# Nanobody side chains against a cupin domain

The target was an (S)-ureidoglycine aminohydrolase cupin domain-containing protein from Alphaproteobacteria.

Target sequence: MSNQTITRIDQNVPVIESDISSEKLVSGNAATKLWNAFSDSTEQFHVGQWSSEPCKLNVSYSENELCVLVEGTATIENQDGESWTYSEGDAFIIPAGFIGTWESVTAVRKIYAAFELA

Starting nanobody, numbered sequentially rather than by an antibody scheme: QVQLVESGGGLVQAGGSLRLSCAASGFTSSITRMNWFRRAPGKEREFVAAIVVKDGNTFYTDSVQGRFTISRDHAKNTVSLQMNSLRPEDTAVYYCAARSLSGLGISYYWGQGTRVTVSA

Predicted starting complex, target first:
């Protein structure tokens, strides 16, 4: 029922590779890896790590997501052309309802925590 | 590649029942929930029901709670929505959806939809 152990957020879980559809790829290489270390029993709260090679992807968020960049540089752009660039050590929120692009300017790796209302 | 095909829609009188089915194939380990959504004429698509892949827990929007039941047939890899006590406001195109963790937001794979019309 409830998880009674502490979970390290690392890469010692089964990796999921390249689950990005070709329709979302704007440019570059959609070689991505996902290590989802924790999901709650309702599958609403998820925490893990994600990496990509340099690429630009269309994104649409139905959830709030905390991102902490641990490697590389990413630029996020909304539909109005407003952009934000973050690098290693930066933490930011992509809020539910966001539509735009994620560009991994370099290869990137992030820790994420994502929450979606049912 | 994830593929979802809905069936079971049709015309039914208010108070009646209908069972929708969704045949699913091409699942990956990133698929965590199966959902039903609906889009009524002139409205945005709304959540109806979900079933969690790992443990079978179910969730419903308030307006269908107690009337609709989502279920999963593990052997046939199908997801069903039993709709009882139907009302005219349940009239919509119903979509099966698979929810995936992608690392860049939560993603959905969508079926083509099946139309349900509830007459007064």
């Amino acid at each position: 029922m409830s998880n009674q152990t502490i979970t390290r957020i690392d890469q010692n879980v089964p990796v999921i590779e390249s689950d990005i559809s070709s329709e979302k790829l704007v440019s570059g290489n959609a070689a991505t890896k996902l290590w989802n270390a924790f999901s709650d029993s309702t599958e609403q709260f998820h925490v893990g790590q994600w990496s990509s090679e340099p690429c630009k992807l269309n994104v649409s968020y139905s959830e709030n997501e905390l991102c902490v960049l641990v490697e590389g540089t990413a630029t996020i752009e909304n539909q109005d052309g407003e952009s934000w660039t973050y690098s290693e050590g930066d933490a930011f929120i992509i809020p539910a309802g966001f539509i735009g692009t994620w560009e991994s300017v370099t290869a990137v790796r992030k820790i994420y925590a994502a929450f979606e209302l049912a | 590649q994830v593929q979802l095909v809905e069936s079971g829609g049709g015309l039914v009188q208010a108070g009646g029942s209908l069972r929708l089915s969704c045949a699913a194939s091409g699942f990956t380990s990133s698929i965590t929930r199966m959902n039903w959504f609906r889009r009524a004429p002139g409205k945005e698509r709304e959540f109806v029901a979900a079933i969690v892949v790992k443990d079978g827990n179910t969730f419903y929007t308030d307006s269908v709670q107690g009337r609709f039941t989502i279920s999963r047939d593990h052997a046939k890899n199908t997801v069903s929505l039993q709709m009882n006590s139907l009302r005219p406001e349940d009239t919509a195109v119903y979509y099966c959806a698979a929810r995936s963790l992608s690392g860049l937001g939560i993603s959905y794979y969508w079926g083509q939809g099946t139309r349900v019309t509830v007459s007064a």

Every structure and outcome described here was predicted by a model, not measured in an experiment.

## CDR3 and the neighboring loops

The first mutant, R99H/G105K in CDR3, was strongly disfavored by the calculation. In the parent sequence, the best design at that point, R99 hydrogen-bonded to target H46 and the backbone of target E43, and formed a salt bridge with target E116. Binder G105 grazed target Y61, E63 and E65. The mutant could not be placed reliably. Histidine may have lacked arginine's reach and charge, or lysine may have crowded the loop.

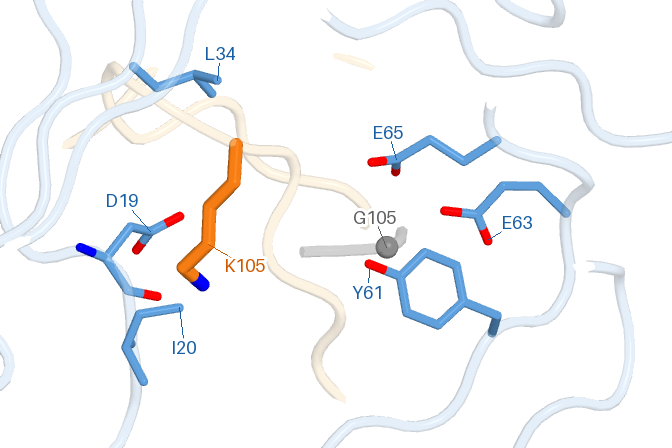
G105K laid onto the parent pose near target Y61, E63 and E65, with the old side chain gray, the new one orange and target residues blue. In every panel, a dashed line is a polar contact in that particular model; only those that persist from model to model count as bonds in the text.

The calculation disfavored G103Q/L104S/Y109W, also in CDR3. The backbone of G103 had hydrogen-bonded to target K110, L104 had rested against target W50, L57, V59 and W102, and Y109 had no lasting partner. No dependable pose emerged. A small polar serine plausibly suited that hydrophobic patch poorly, although its effect was not isolated.

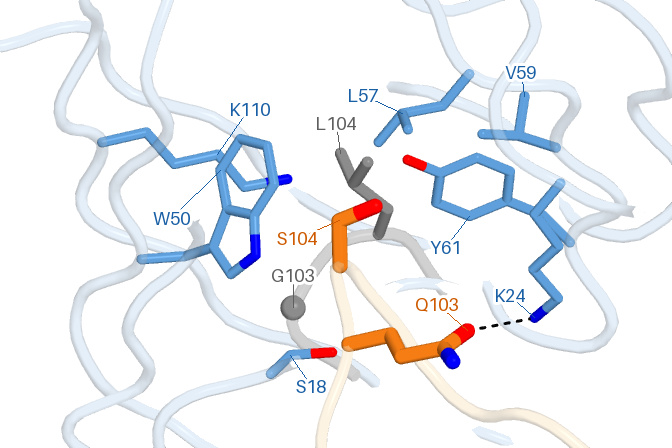
L104S and G103Q with target W50, L57, V59 and K110.

R33H/V52H/G105Y, with one change in each CDR, was heavily disfavored. Binder R33 and V52 had both leaned on target E43, and the mutant had no trustworthy placement. Disturbing that pair could have been responsible, as could replacing a flexible glycine with a bulky ring.

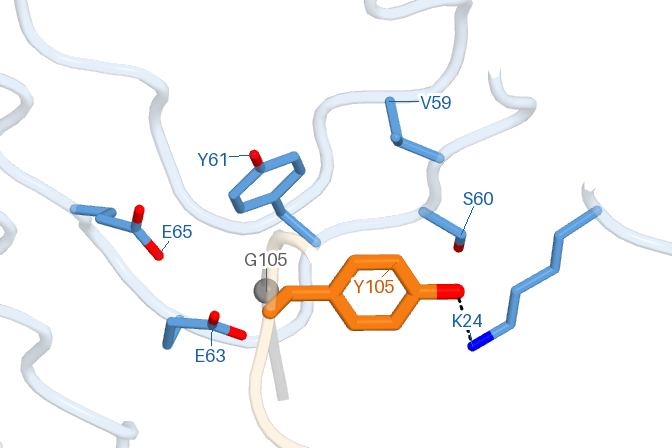
G105Y beside target S60, Y61, E63 and E65.

G103I/I106R was neither favored nor disfavored, and the parent sequence stayed. I103 lost the backbone bond to target K110. Binder I106 had touched target E63 and E116 and bonded to E63 through its backbone; arginine formed a salt bridge with E63, touched target H46 and moved that backbone bond to target S62. The new charge pair may have offset the losses, which included the bond from binder S102 to target W50.

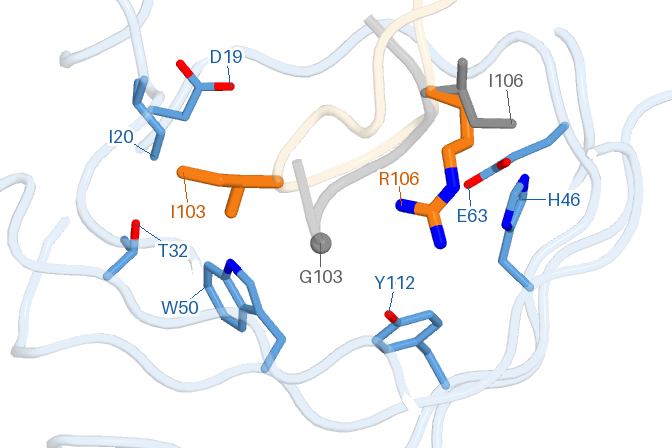
I106R and G103I among target D19, H46, W50 and E63.

The calculation was also indifferent to T28V/F59T, in CDR1 and CDR2, and it was not kept. Neither residue at binder position 28 had a steady partner. Threonine gave up the contact between binder F59 and target T42, suggesting that this contact contributed little.

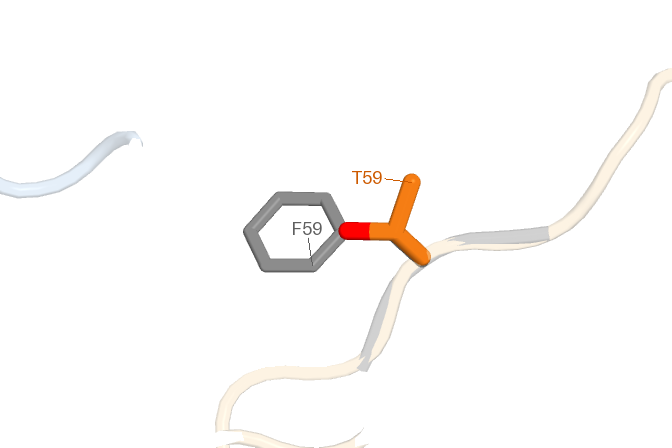
F59T, with the old binder laid onto the new pose and no target residue near enough to draw.

## The middle and flanks of CDR3

L104V was favored by the calculation and became the parent sequence. Valine retained target W50, L57 and V59 but no longer reached target W102. In CDR1, T28 gained a hydrogen bond to target D19 and S30 settled against the same residue, while R33 left target E43. The shorter, branched side chain may have let the whole binder sit more comfortably.

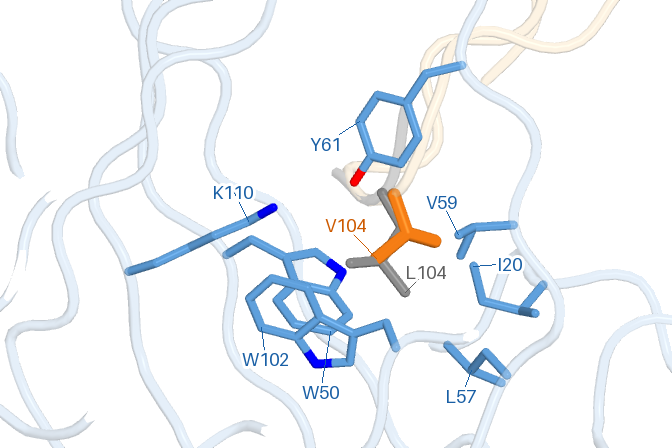
L104V surrounded by target W50, L57, V59 and W102.

On this new parent sequence, Y108W, late in CDR3, was disfavored. Both rings lay against target E116 and hydrogen-bonded to it, so the local contacts did not explain the result. Farther away, framework F47 gained contact with target A118, and binder S30 lost its packing against target D19.

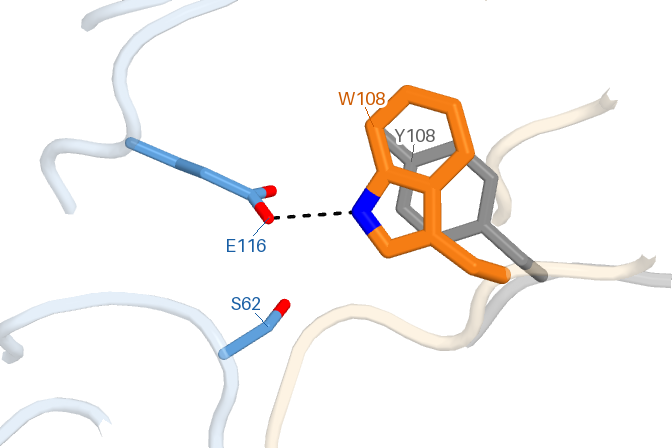
Y108W next to target S62 and E116.

The calculation strongly disfavored R99Y/V104P. These changes removed the arginine linking target E43, H46 and E116 and the valine on the hydrophobic patch, and no reliable complex was predicted. Tyrosine lacks a positive charge and proline constrains the backbone, so either could have unsettled CDR3.

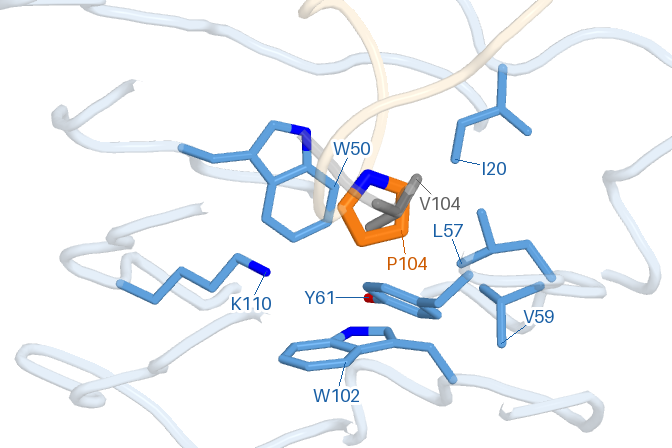
V104P with target W50, L57, V59 and W102.

R99L/V104L/Y108H was also disfavored by a wide margin, and its placement was uncertain. Leucine 104 had been compatible with the starting pose, which cast more suspicion on the other changes. L99 could not reproduce arginine's polar bonds, and H108 may have met target E116 less well than tyrosine.

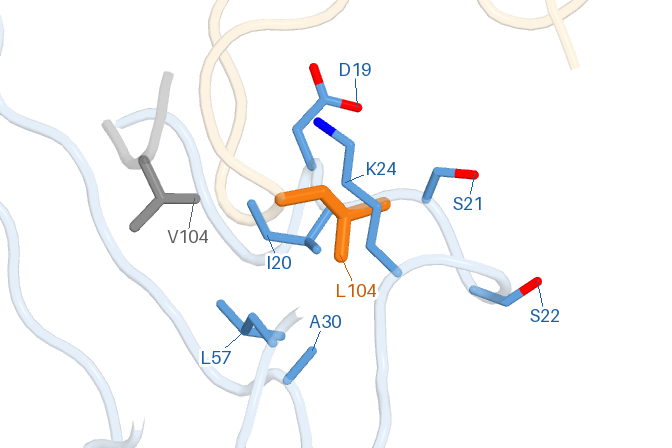
V104L laid onto the parent pose, near target I20, S21, K24 and L57.

The single change V104M was disfavored. Methionine kept valine's partners and added target W102, while binder R33 engaged target T42 and E43. However, binder T28 and S30 lost their hydrogen bonds to target D19. As with leucine, a longer side chain here seemed to come at the expense of CDR1's contact with D19.

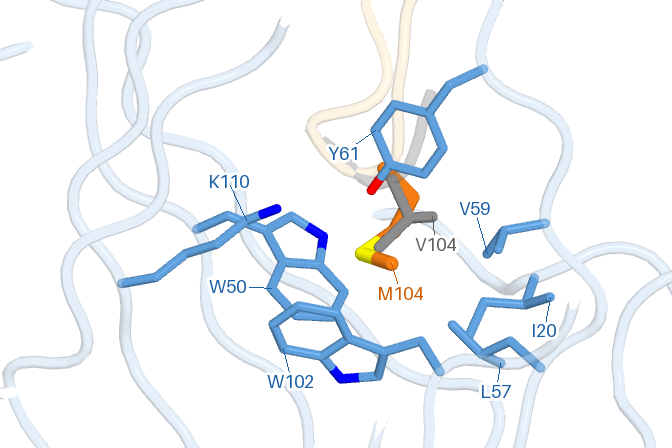
V104M amid target W50, L57, V59 and W102.

S107F, in CDR3, drew no clear preference from the calculation and was not adopted. Serine's hydrogen bond to target K24 gave way to packing by the phenyl ring. Lysine offers both a charged tip and a hydrocarbon stem, so the exchange may have been roughly even.

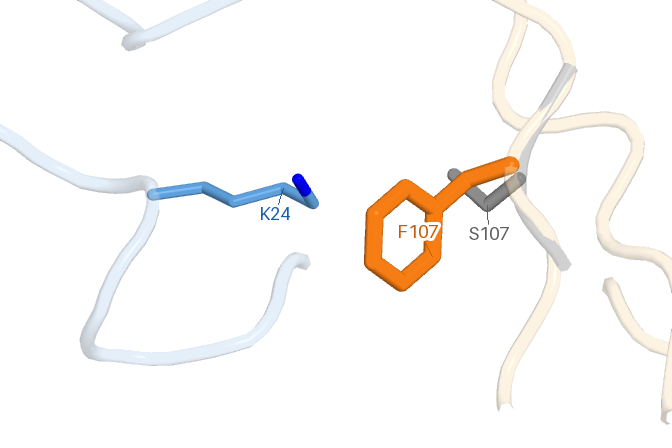
S107F beside target K24.

The calculation favored S102T/S107T, and both changes joined V104 in the parent sequence. T102 preserved the backbone hydrogen bond to target W50, and T107 preserved the bond to target K24. These unchanged contacts left the gain unexplained. Threonine's branching may have steadied CDR3, but neither change could be credited separately.

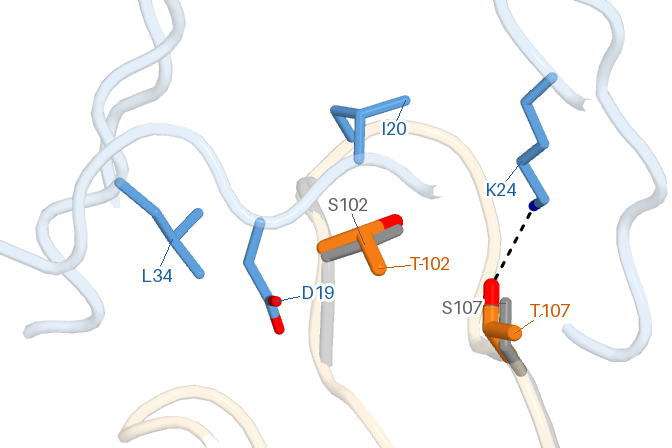
S102T and S107T with target D19, I20, K24 and L34.

S100A/G105E was disfavored. Alanine gave up only a glancing contact with target D19. Unlike glycine, E105 lay firmly against target V59, S60 and Y61, bonded to the S60 backbone and formed a salt bridge with target K24. Yet binder T107 lost its bond to K24, and binder I106 left target E116. The new interactions apparently did not repay what they displaced.

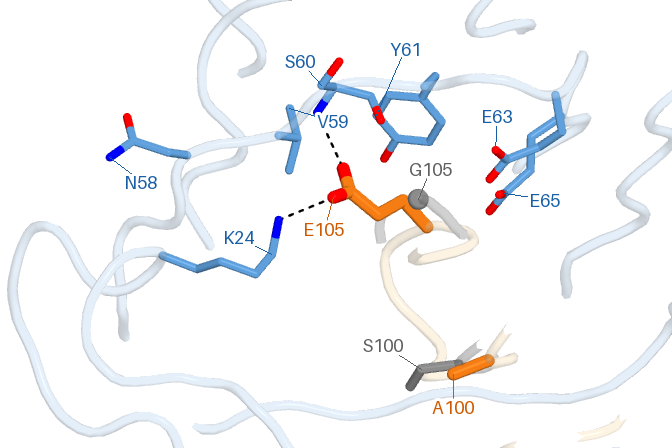
G105E and S100A with target K24, V59, S60 and Y61.

The calculation disfavored V104E/Y108S. In this parent sequence, valine touched target W50, V59 and W102. Glutamate instead turned to target I20, S21 and K24, pairing with the lysine's charge. S108 still bonded to target E116 but lacked the ring's packing. The pose shifted, breaking the CDR1 bonds to target D19 and the T102 bond to target W50, perhaps because a carboxylate was ill suited to the hydrophobic patch.

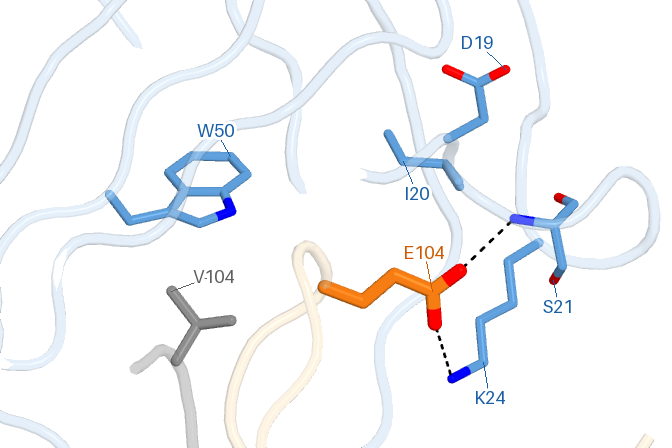
V104E near target I20, S21, K24 and W50, with the old binder laid onto the new pose.

S100V/T107V/Y108W was disfavored as well. V100 found target I20, but V107, lacking a hydroxyl, lost the bond to target K24, and W108 only brushed target E116. Binder T28 also lost its bond to target D19. These losses may have outweighed the added packing and a new salt bridge from binder R99 to target E43.

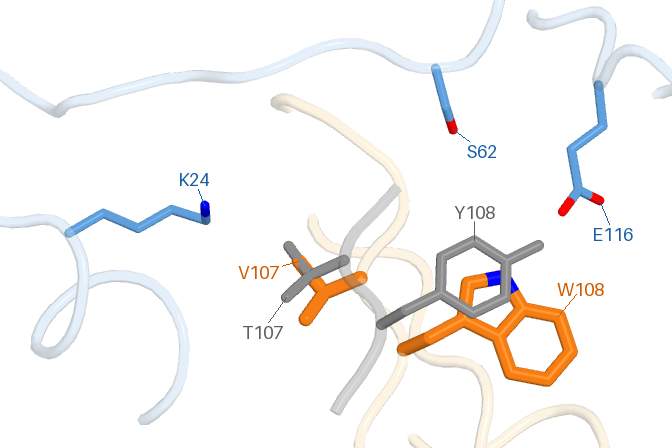
Y108W and T107V with target K24, S62 and E116.

Tried alone again, now with both CDR3 threonines present, Y108W was strongly disfavored. Tryptophan kept tyrosine's interactions with target E116 and added a hydrogen bond to target S62, while the binder's G105 backbone bonded to target Y61. Nothing in these contacts accounted for so large a penalty.

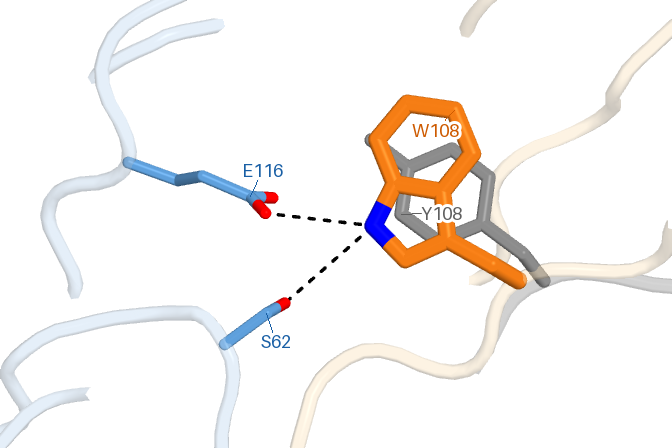
Y108W alongside target S62 and E116.

## CDR1 and the target loop around E43

T32V/R99K/Y108W was favored by the calculation, and all three changes were carried forward. In CDR1, V32 pressed against target E43, which threonine had only grazed. K99 kept the bonds to target H46 and the E43 backbone and added packing against H46, but lost the salt bridge to target E116. W108 maintained the ring's contacts with E116. Binder R33 gained bonds to the backbones of target T42 and A118, and binder V52 reached T42. Since Y108W alone had been disfavored, its companions probably compensated for it or altered its setting.

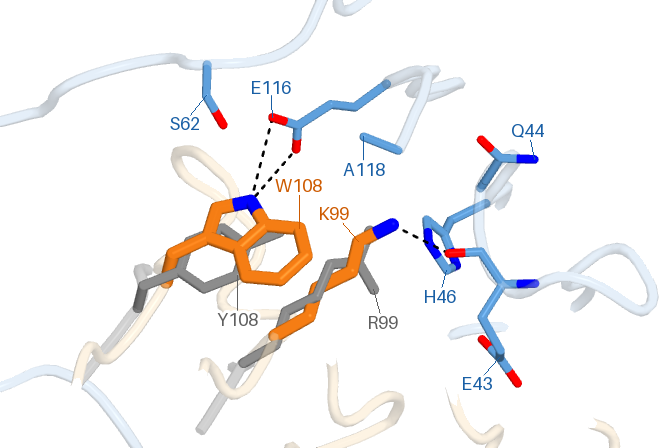
R99K and Y108W with target E43, H46, S62 and E116.

The calculation strongly disfavored S30Y/K54Y/T102V, which spanned all three CDRs. Y30 spread over target I16, S18 and L34 but lacked serine's bond to target D19. Y54 lost lysine's faint contact with target E43, while V102 kept the backbone bond to target W50. The pose moved, and binder contacts with target T42 and A118 were lost. The larger residue at position 30 may have displaced the binder, though it was not tested alone.

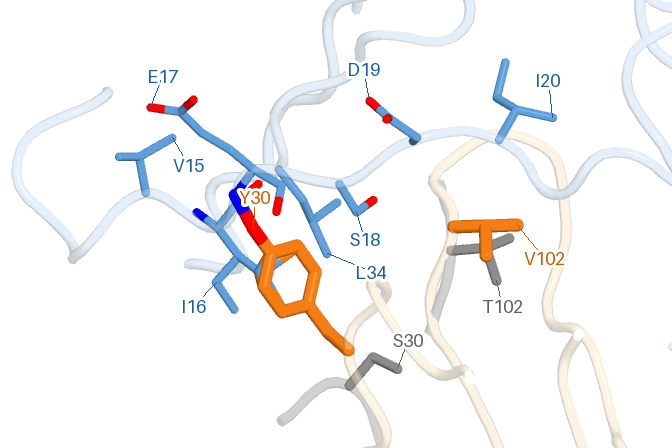
S30Y and T102V near target I16, S18, D19 and L34.

S29I/R33S, both in CDR1, was heavily disfavored. I29 made fuller contact with target I16 than serine had. S33, however, reached none of arginine's target partners, T42, E43 and A118, and binder V32 and V52 lost contact with E43 and T42, respectively. Removing arginine's long, hydrogen-bond-donating side chain seemed the likelier cause.

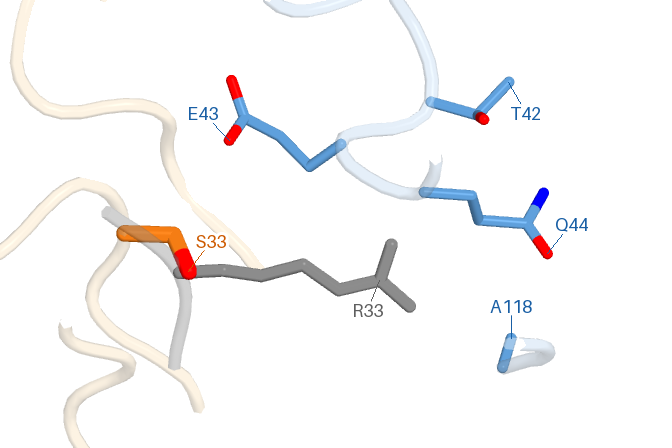
R33S with target T42, E43, Q44 and A118.

## The whole interface

The best design carried T32V/R99K/S102T/L104V/S107T/Y108W. The calculation favored it strongly over the starting nanobody and predicted its interface with confidence.

Final sequence: QVQLVESGGGLVQAGGSLRLSCAASGFTSSIVRMNWFRRAPGKEREFVAAIVVKDGNTFYTDSVQGRFTISRDHAKNTVSLQMNSLRPEDTAVYYCAAKSLTGVGITWYWGQGTRVTVSA

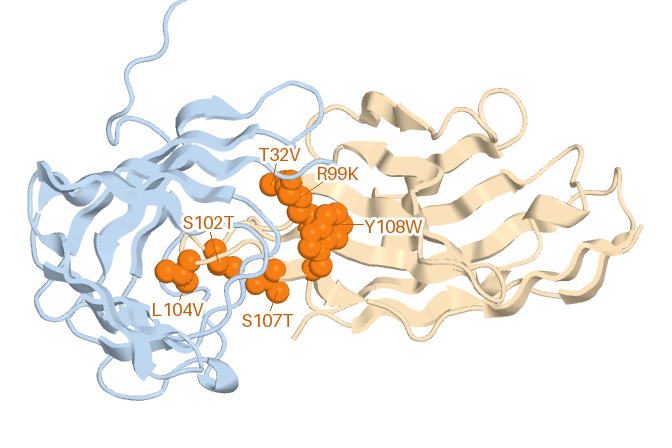
The final complex, with the target pale blue, the binder pale orange and the side chains that differ from the start as orange spheres.

In CDR3, the predictions favored a compact hydrophobic residue at position 104 against target W50, L57 and V59, with valine preferred to leucine or methionine. They favored designs with a long, positive side chain at 99, arginine or lysine, reaching target H46 and the E43 backbone. The binder backbone at 102, 103 and 106 bonded to target W50, K110 and E63, respectively. Threonines at 102 and 107 were favored as a pair, the latter bonding to target K24. An aromatic hydrogen-bond donor at 108 met target E116, with tyrosine preferred whenever that position alone was varied.

Outside CDR3, the favored arrangement had small hydroxyl-bearing residues at binder positions 28 and 30 for target D19. Binder V32, R33 and V52 gathered around target T42 and E43, with the arginine also reaching the backbone of target A118.

The predictions argued against histidine, tyrosine or leucine at binder position 99, polar residues or proline at 104, large side chains in place of G105, and the loss of R33, although each of these warnings came from mutants with several changes. Extra contacts alone were a poor guide: the favored mutants made conservative changes and preserved most of the existing interface.